# Side-chain replacements in a minibinder against a Chloroflexota cytidine deaminase

The target is a cytidine deaminase from Chloroflexota, or possibly one domain of it; enzymes of this family convert cytidine to uridine. Its binding site is largely helical, with a nonpolar surface of leucine, methionine, isoleucine, valine and phenylalanine side chains interspersed with charged ones. All structures and binding effects described here are computed, and none has been measured.

Target sequence: MEITQEEKAELIQRALEARKYVYAPYSNYAVGAALLTESGDIFHGVNVENASYPLSMCAERNAVFKSISRGHKKFKAIVVATENGGSPCGACRQVLSEFGLHTLVITVNGEGQPTLETTVGDLLPDAFRPQDLPTV

Starting binder, 70 residues: SRRERFVRRLARRLGELAGEYGYTEENNLEMFRYLFRYEPEMMRYHLEAYEQGRMSMDEIAQYFFNMFMQ

Modelled complex:
Amino acid sequence: MEITQEEKAELIQRALEARKYVYAPYSNYAVGAALLTESGDIFHGVNVENASYPLSMCAERNAVFKSISRGHKKFKAIVVATENGGSPCGACRQVLSEFGLHTLVITVNGEGQPTLETTVGDLLPDAFRPQDLPTV
Amino acid sequence: SRRERFVRRLARRLGELAGEYGYTEENNLEMFRYLFRYEPEMMRYHLEAYEQGRMSMDEIAQYFFNMFMQ
């Protein structure tokens, strides 16, 4: 799935801005996300920490579930902003995959510089290299 | 089912809190069904708390409102 340079820039700006409003008092590690729907709407997400582990939510999933609550399940791209530009965790990849493997995933560092540009499908475990699989 | 009744009540209450922000009962219900699939510990925590009287529906709805309206 392709997006315009203007969409990409807006998503990066929105993900960076979302980091400023993160509630992360235990890790002090701010993650912001900006999710672009196929309709052109953008939903931001922030990580929300809770002292009880099952009550915390990551920025990516926050954005996805917010978009569903607003009636959107078809996505073009998500930008994830962290200080160092880290990749989405496995749980976030799994949730994103429910809504399509073609969704673009762009990670940026705290200055908005892209550190990874890929798709949800590329982030899932590679199950389709049959001719090259080792015997182990 | 008790899970279905719980999510329907929660979706309605969240819609009452957030309906002016575009969060409708129908869309919230769909969201909570996905949350049970992908956030089962979070959802079971709240279902159990509700059934044991440790949290009211209003308190649980406020938790999700705060989660998604930041």
């Amino acid at each position: 799935m392709e997006i315009t340079q203007e969409e990409k820039a807006e998503l990066i700006q929105r993900a960076l801005e979302a980091r400023k409003y993160v509630y992360a008092p235990y890790s002090n590690y701010a993650v912001g996300a900006a999710l672009l729907t196929e309709s052109g709407d953008i939903f931001h997400g922030v990580n929300v920490e809770n002292a009880s582990y099952p009550l915390s939510m990551c920025a990516e999933r926050n954005a996805v579930f917010k978009s569903i609550s607003r009636g959107h399940k078809k996505f073009k791209a998500i930008v994830v902003a962290t200080e160092n530009g880290g990749s989405p965790c496995g749980a976030c990849r799994q949730v994103l995959s429910e809504f399509g493997l073609h969704t673009l995933v762009i990670t940026v560092n705290g200055e908005g510089q892209p550190t990874l540009e890929t798709t949800v499908g590329d982030l899932l475990p590679d199950a389709f290299r049959p001719q090259d699989l080792p015997t182990v | 089912s008790r899970r279905e009744r719980f999510v329907r009540r929660l979706a309605r209450r969240l819609g009452e809190l957030a309906g002016e922000y575009g969060y409708t009962e129908e869309n919230n219900l769909e969201m909570f069904r996905y949350l049970f699939r992908y956030e089962p510990e979070m959802m079971r925590y709240h279902l159990e708390a509700y059934e044991q009287g440790r949290m009211s529906m209003d308190e649980i709805a406020q938790y999700f409102f705060n989660m998604f309206m930041q």

Each variant is made from, and compared with, the best design so far, called the template. Replacements are always in the binder.

## Helix 2 and the end of helix 4

The first variant combines E30F and E39I. In the starting binder, E30 lies against target I68 and forms a salt bridge with target K73, while loop residue E39 contacts target M57 and F65 and pairs with target R61. The result is a large predicted loss, and the binder cannot be placed with confidence. Neither new side chain can balance a positive charge, a plausible cause, although the two effects cannot be separated.

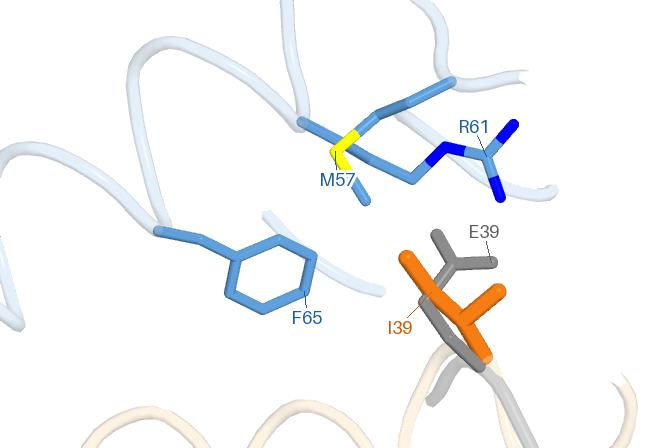
E39I near target M57, R61 and F65, with the variant laid onto the template's pose; the old side chain is gray, the new one orange and the target's residues blue. In every panel, a dashed line is a polar contact in that particular model; the text goes by what most predictions agree on, which may be fewer bonds.

Y34R and F68W come next. Y34, in helix 2, rests on target I68, E98 and F99, and F68, in helix 4, meets target M57, N62, F65 and K66. Computed binding falls sharply, with no reliable pose. Arginine may cover the nonpolar patch poorly, or tryptophan may be too bulky.

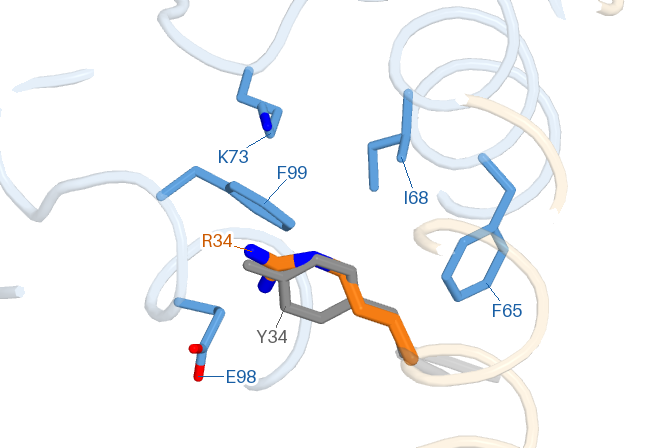
Y34R with target F65, I68, K73, E98 and F99.

Y38W alters a helix 2 tyrosine that touches target V95 and E98 and hydrogen-bonds to the latter. This gives a predicted loss and an uncertain placement. The larger indole probably cannot reproduce the phenol's fit and hydroxyl position.

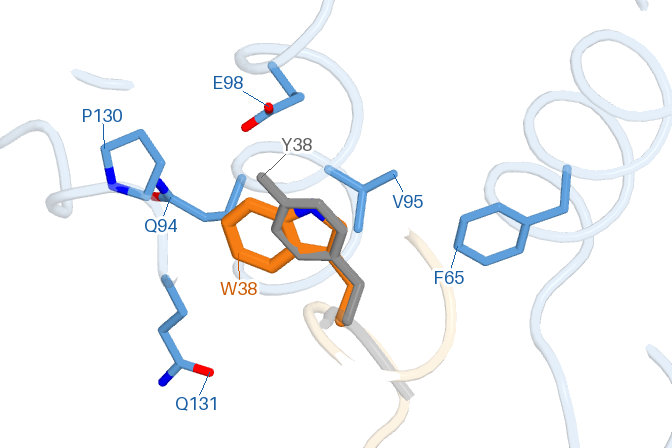
Y38W with target F65, Q94, V95 and E98.

Y38V with F68L puts smaller aliphatic groups in place of the rings facing target V95 and E98 on one side and target M57 and F65 on the other. Computed binding drops steeply, and no dependable complex emerges. Both sites could be left underfilled, and valine cannot hydrogen-bond to E98.

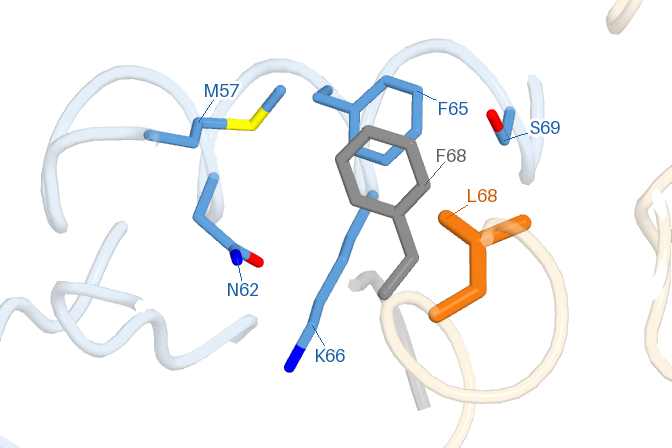
F68L with target M57, N62, F65, K66 and S69.

L35T changes a helix 2 leucine that leans on target F65. Predicted binding goes down, and the pose is unresolved. Threonine is shorter, more polar and less favorable in a helix, any of which could weaken this contact.

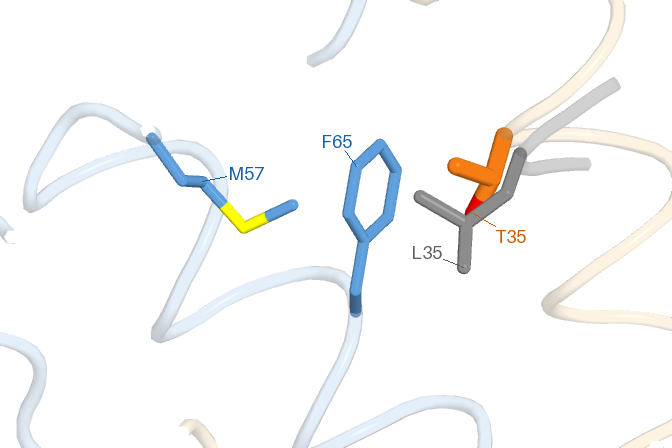
L35T with target M57 and F65.

F68I, on its own, replaces the ring that meets target M57, N62, F65 and K66. A large predicted loss follows, without a trustworthy pose. Hydrophobicity alone is evidently insufficient here, and the flat shape of phenylalanine probably matters.

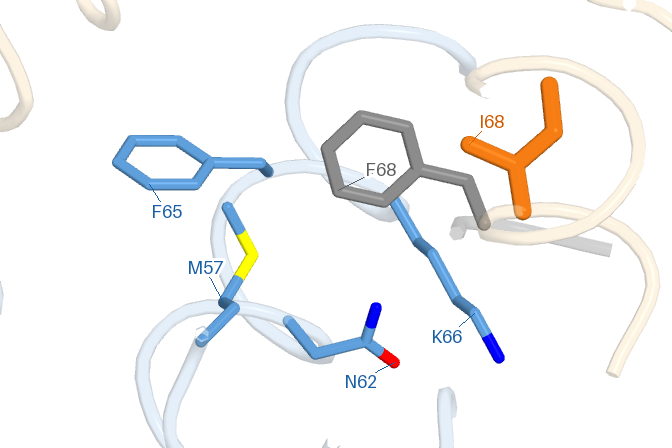
F68I with target M57, N62, F65 and K66.

## The contact with target L55 and other positions around the site

Y63F removes the hydroxyl from a helix 4 tyrosine that lies against target L55 and hydrogen-bonds to its backbone. The outcome is a predicted gain, and this variant becomes the template. F63 keeps the L55 contact without the hydrogen bond. A polar group must shed water to enter an interface, and this bond may not have repaid that cost.

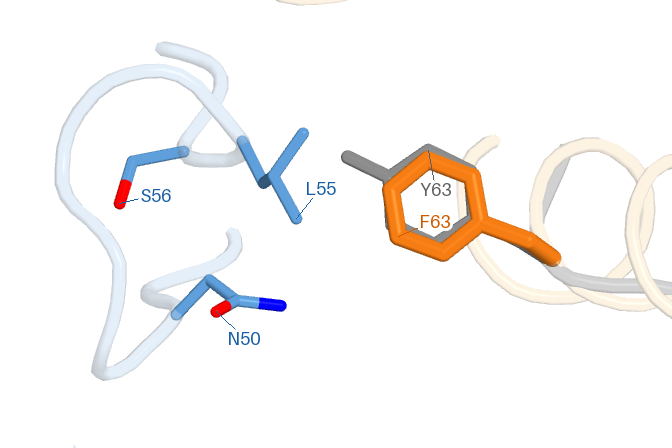
Y63F with target N50, L55 and S56.

E39D shortens the glutamate that contacts target M57 and F65 and pairs with target R61; the accompanying Q70Y changes the binder's terminal residue, which only grazes target H44. Computed binding is much lower, and the placement is unreliable. Aspartate may fall short of R61, but the added tyrosine could also be responsible.

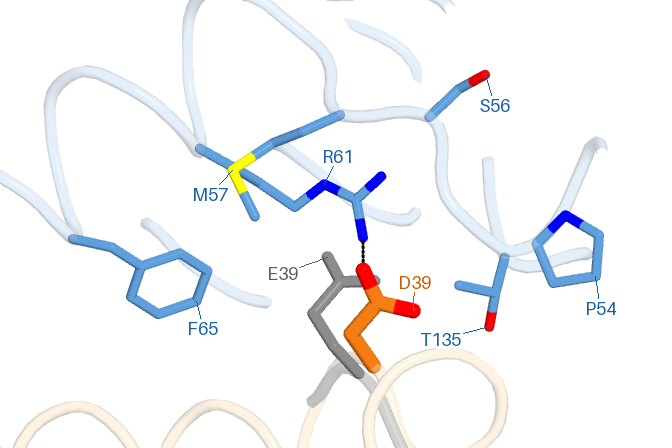
E39D with target P54, S56, M57, R61 and F65.

N27Y and M31F introduce rings on successive turns of helix 2, where N27 touches target S69 and G71 and M31 lies across target F65, I68 and S69. The pair brings a large predicted loss, with no well-defined complex. One or both rings may crowd the target helix.

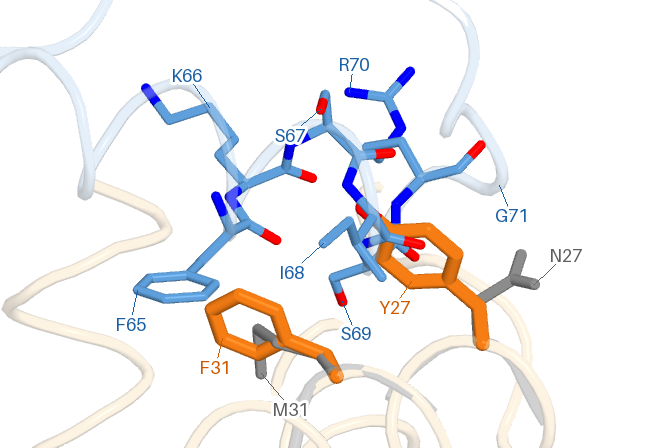
N27Y and M31F laid onto the template's pose, with target F65, I68, S69, R70 and G71.

V7A changes a helix 1 residue that has no persistent contact with the target. Computed binding goes up, and the replacement joins Y63F in the template. A7 makes no steady contact either, so the interface does not explain the gain; alanine's greater helix propensity might help the binder's own fold.

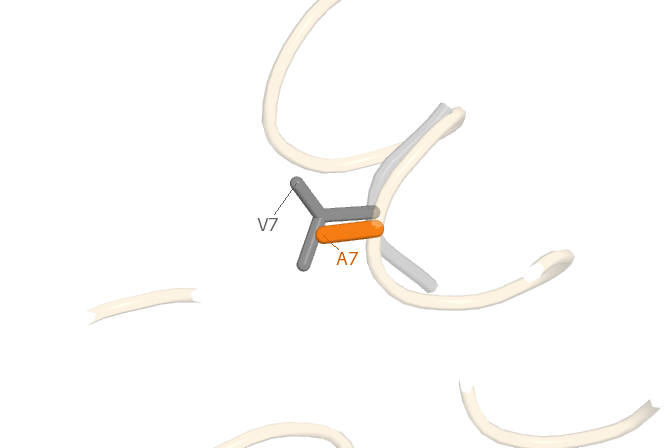
V7A, with no target residue close enough to be drawn.

## Aromatic contacts and their neighbors

Y38L is paired with E41L. Y38 contacts target V95 and hydrogen-bonds to target E98, and E41, in helix 3, touches target P54. This variant shows a predicted loss. L38 touches target F65, V95 and E98, and L41 stays on P54, but the hydrogen bond is gone, as is the contact of binder E30 with target I68. Losing the tyrosine's bond would fit the other variants at position 38, though E41L may contribute.

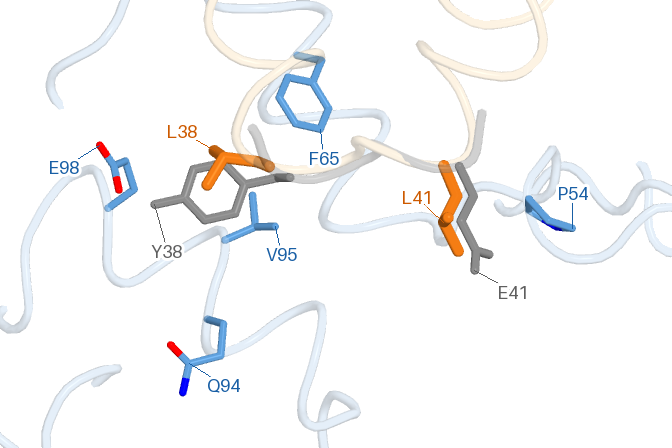
Y38L and E41L with target P54, F65, Q94, V95 and E98.

Y34W enlarges the ring that, in this template, contacts target I68, K73, E98 and F99. Computed binding goes down markedly. W34 retains I68, E98 and F99 but no longer touches K73. That difference seems small for such a loss, which may reflect a poorer fit of the wider ring.

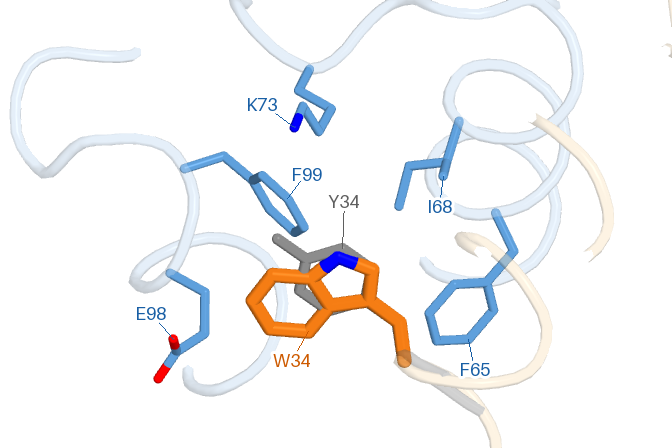
Y34W with target F65, I68, K73, E98 and F99.

F63Y and F68Y add hydroxyls to two helix 4 rings, the first against target L55 and the second against target M57, N62 and F65. The predicted loss is large, and the binder's position is uncertain. F63Y undoes an earlier gain, so it probably accounts for some of the decline, but this variant cannot apportion the effect.

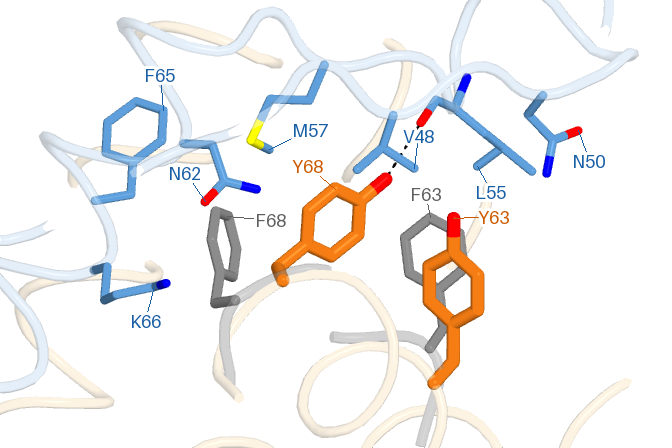
F63Y and F68Y with target V48, N50, L55, M57, N62, F65 and K66.

M31Q replaces the methionine spanning target F65, I68 and S69, and N66A a helix 4 residue with no lasting target contact. Predicted binding falls a long way, leaving no credible pose. A polar amide against F65 and I68 is the likelier cause, though N66A is not tested separately.

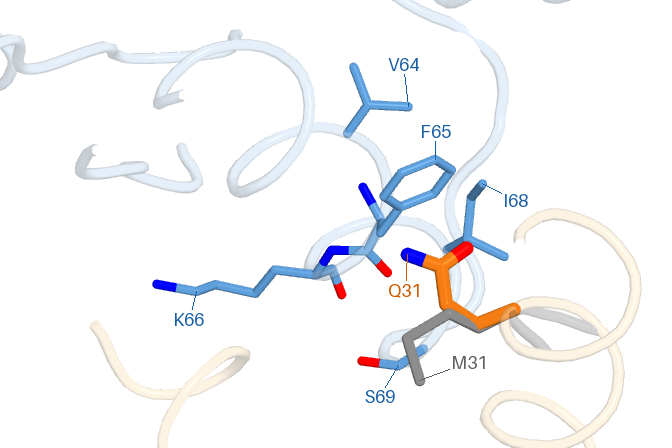
M31Q laid onto the template's pose, with target V64, F65, K66, I68 and S69.

Y23F takes the hydroxyl from a loop tyrosine lying against target S69 and R70. Here computed binding goes down. F23 touches the same residues, so the contacts offer no explanation; the hydroxyl may simply suit these polar surroundings.

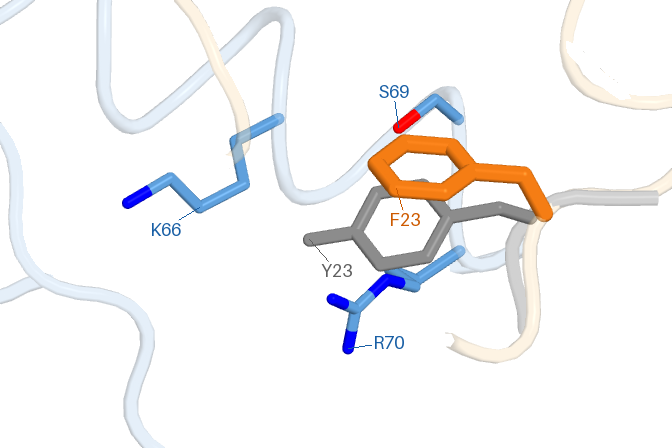
Y23F with target K66, S69 and R70.

E39D and F68L are then combined, shortening the partner of target R61 and removing the ring beside target M57, N62 and F65. A large predicted loss results, and the pose cannot be trusted. Each replacement has appeared in another unfavorable pair, but neither alone, so a weakened salt bridge and poorer packing both remain possible.

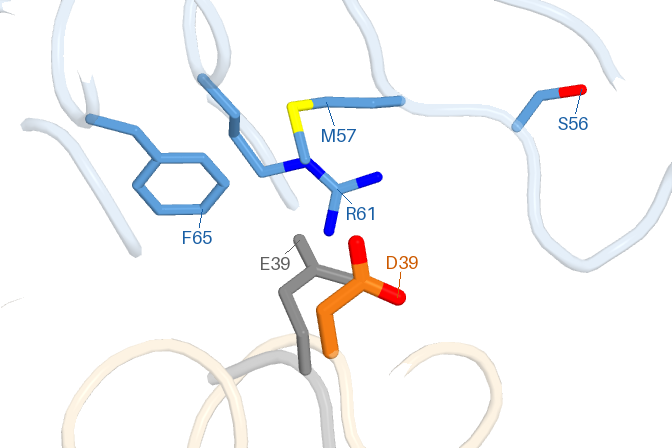
E39D with target S56, M57, R61 and F65.

## The surface from target S69 to M57

N28L and E30D both fall in helix 2. N28 only brushes target S69, while E30 contacts target I68 and pairs with target K73. Together they give a predicted gain, and both enter the template. L28 now rests against S69, and D30 preserves the I68 contact and the salt bridge. Leucine may add useful packing while the shorter acid still reaches the lysine, but neither can be credited individually.

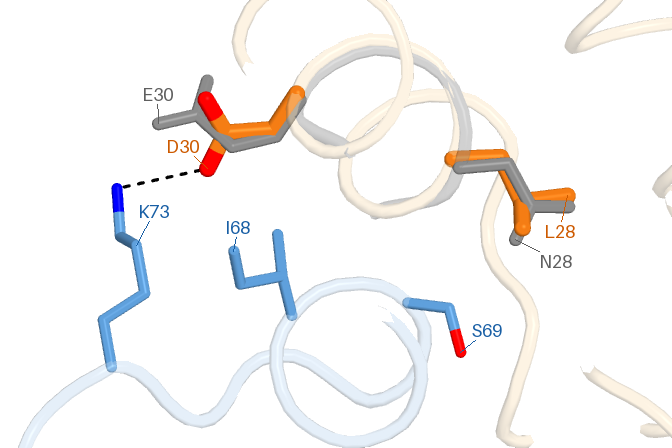
N28L and E30D with target I68, S69 and K73.

F68Y is tested alone, at a ring that now contacts target M57, F65 and K66. Computed binding declines steeply. Y68 touches target N62, F65 and K66 but loses M57; elsewhere, binder E39 gains packing against target R61, and binder E20 loses a salt bridge with target R70. The hydroxyl may push the ring away from M57. Along with the other variants at position 68, this suggests a site closely matched to phenylalanine.

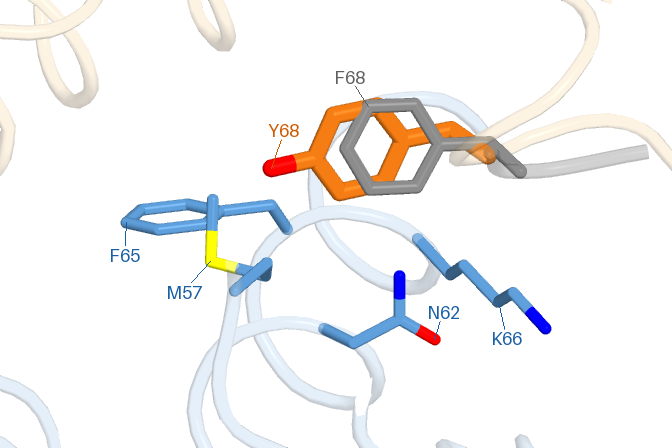
F68Y with target M57, N62, F65 and K66.

M42F stiffens and enlarges a helix 3 side chain that lies on target L55 and M57. It produces a large predicted loss. F42 keeps both contacts, but binder F63 loses L55 and the bridge from binder E20 to target R70 disappears. Binder Y21 gains a backbone hydrogen bond to R70, and binder E39 packs against target R61. The ring probably displaces its neighbors where flexible methionine accommodates them.

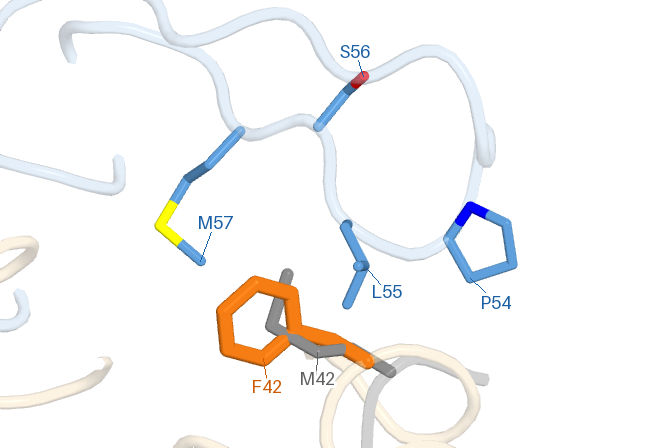
M42F with target P54, L55, S56 and M57.

## The interface as a whole

The best design carries V7A, N28L, E30D and Y63F. Its computed binding is far above that of the starting binder, and its interface is predicted with confidence.

Sequence of this design: SRRERFARRLARRLGELAGEYGYTEENLLDMFRYLFRYEPEMMRYHLEAYEQGRMSMDEIAQFFFNMFMQ

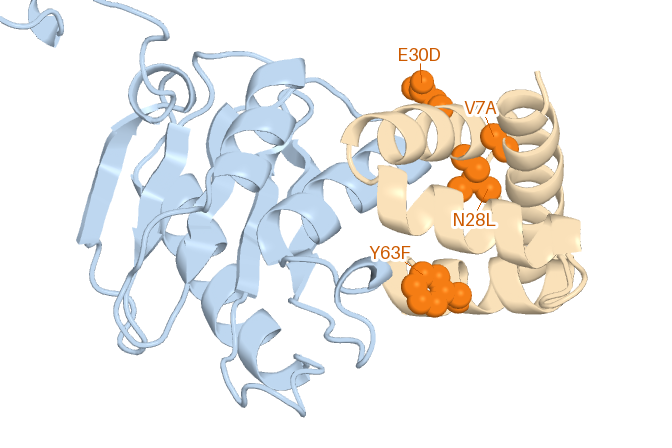
The whole final complex, with the target pale blue, the binder pale orange and the side chains that differ from the start as orange spheres.

The predictions favor closely fitted nonpolar side chains at the center of the site: binder M31, L35 and F68 around target F65, and binder M42 and F63 against target L55. F68 appears especially selective, since both isoleucine and tyrosine bring large predicted losses. Tyrosine is preferred at binder positions 34 and 38, beside target E98, and at position 23, beside target R70.

Around this core, the modelled complex pairs binder E20, D30, E39 and R37 with target R70, K73, R61 and E98, respectively. Keeping these charges is consistent with the predictions, although none is tested in isolation. Leucine at binder position 28 is favored together with aspartate at 30, and alanine at 7 helps from outside the interface.

The predictions argue against bulkier rings at binder positions 34, 38 and 42, threonine at 35, and a hydroxyl on the rings at 63 and 68. Hydroxyls need judging site by site: removing one raises computed binding beside target L55 but lowers it beside target S69 and R70.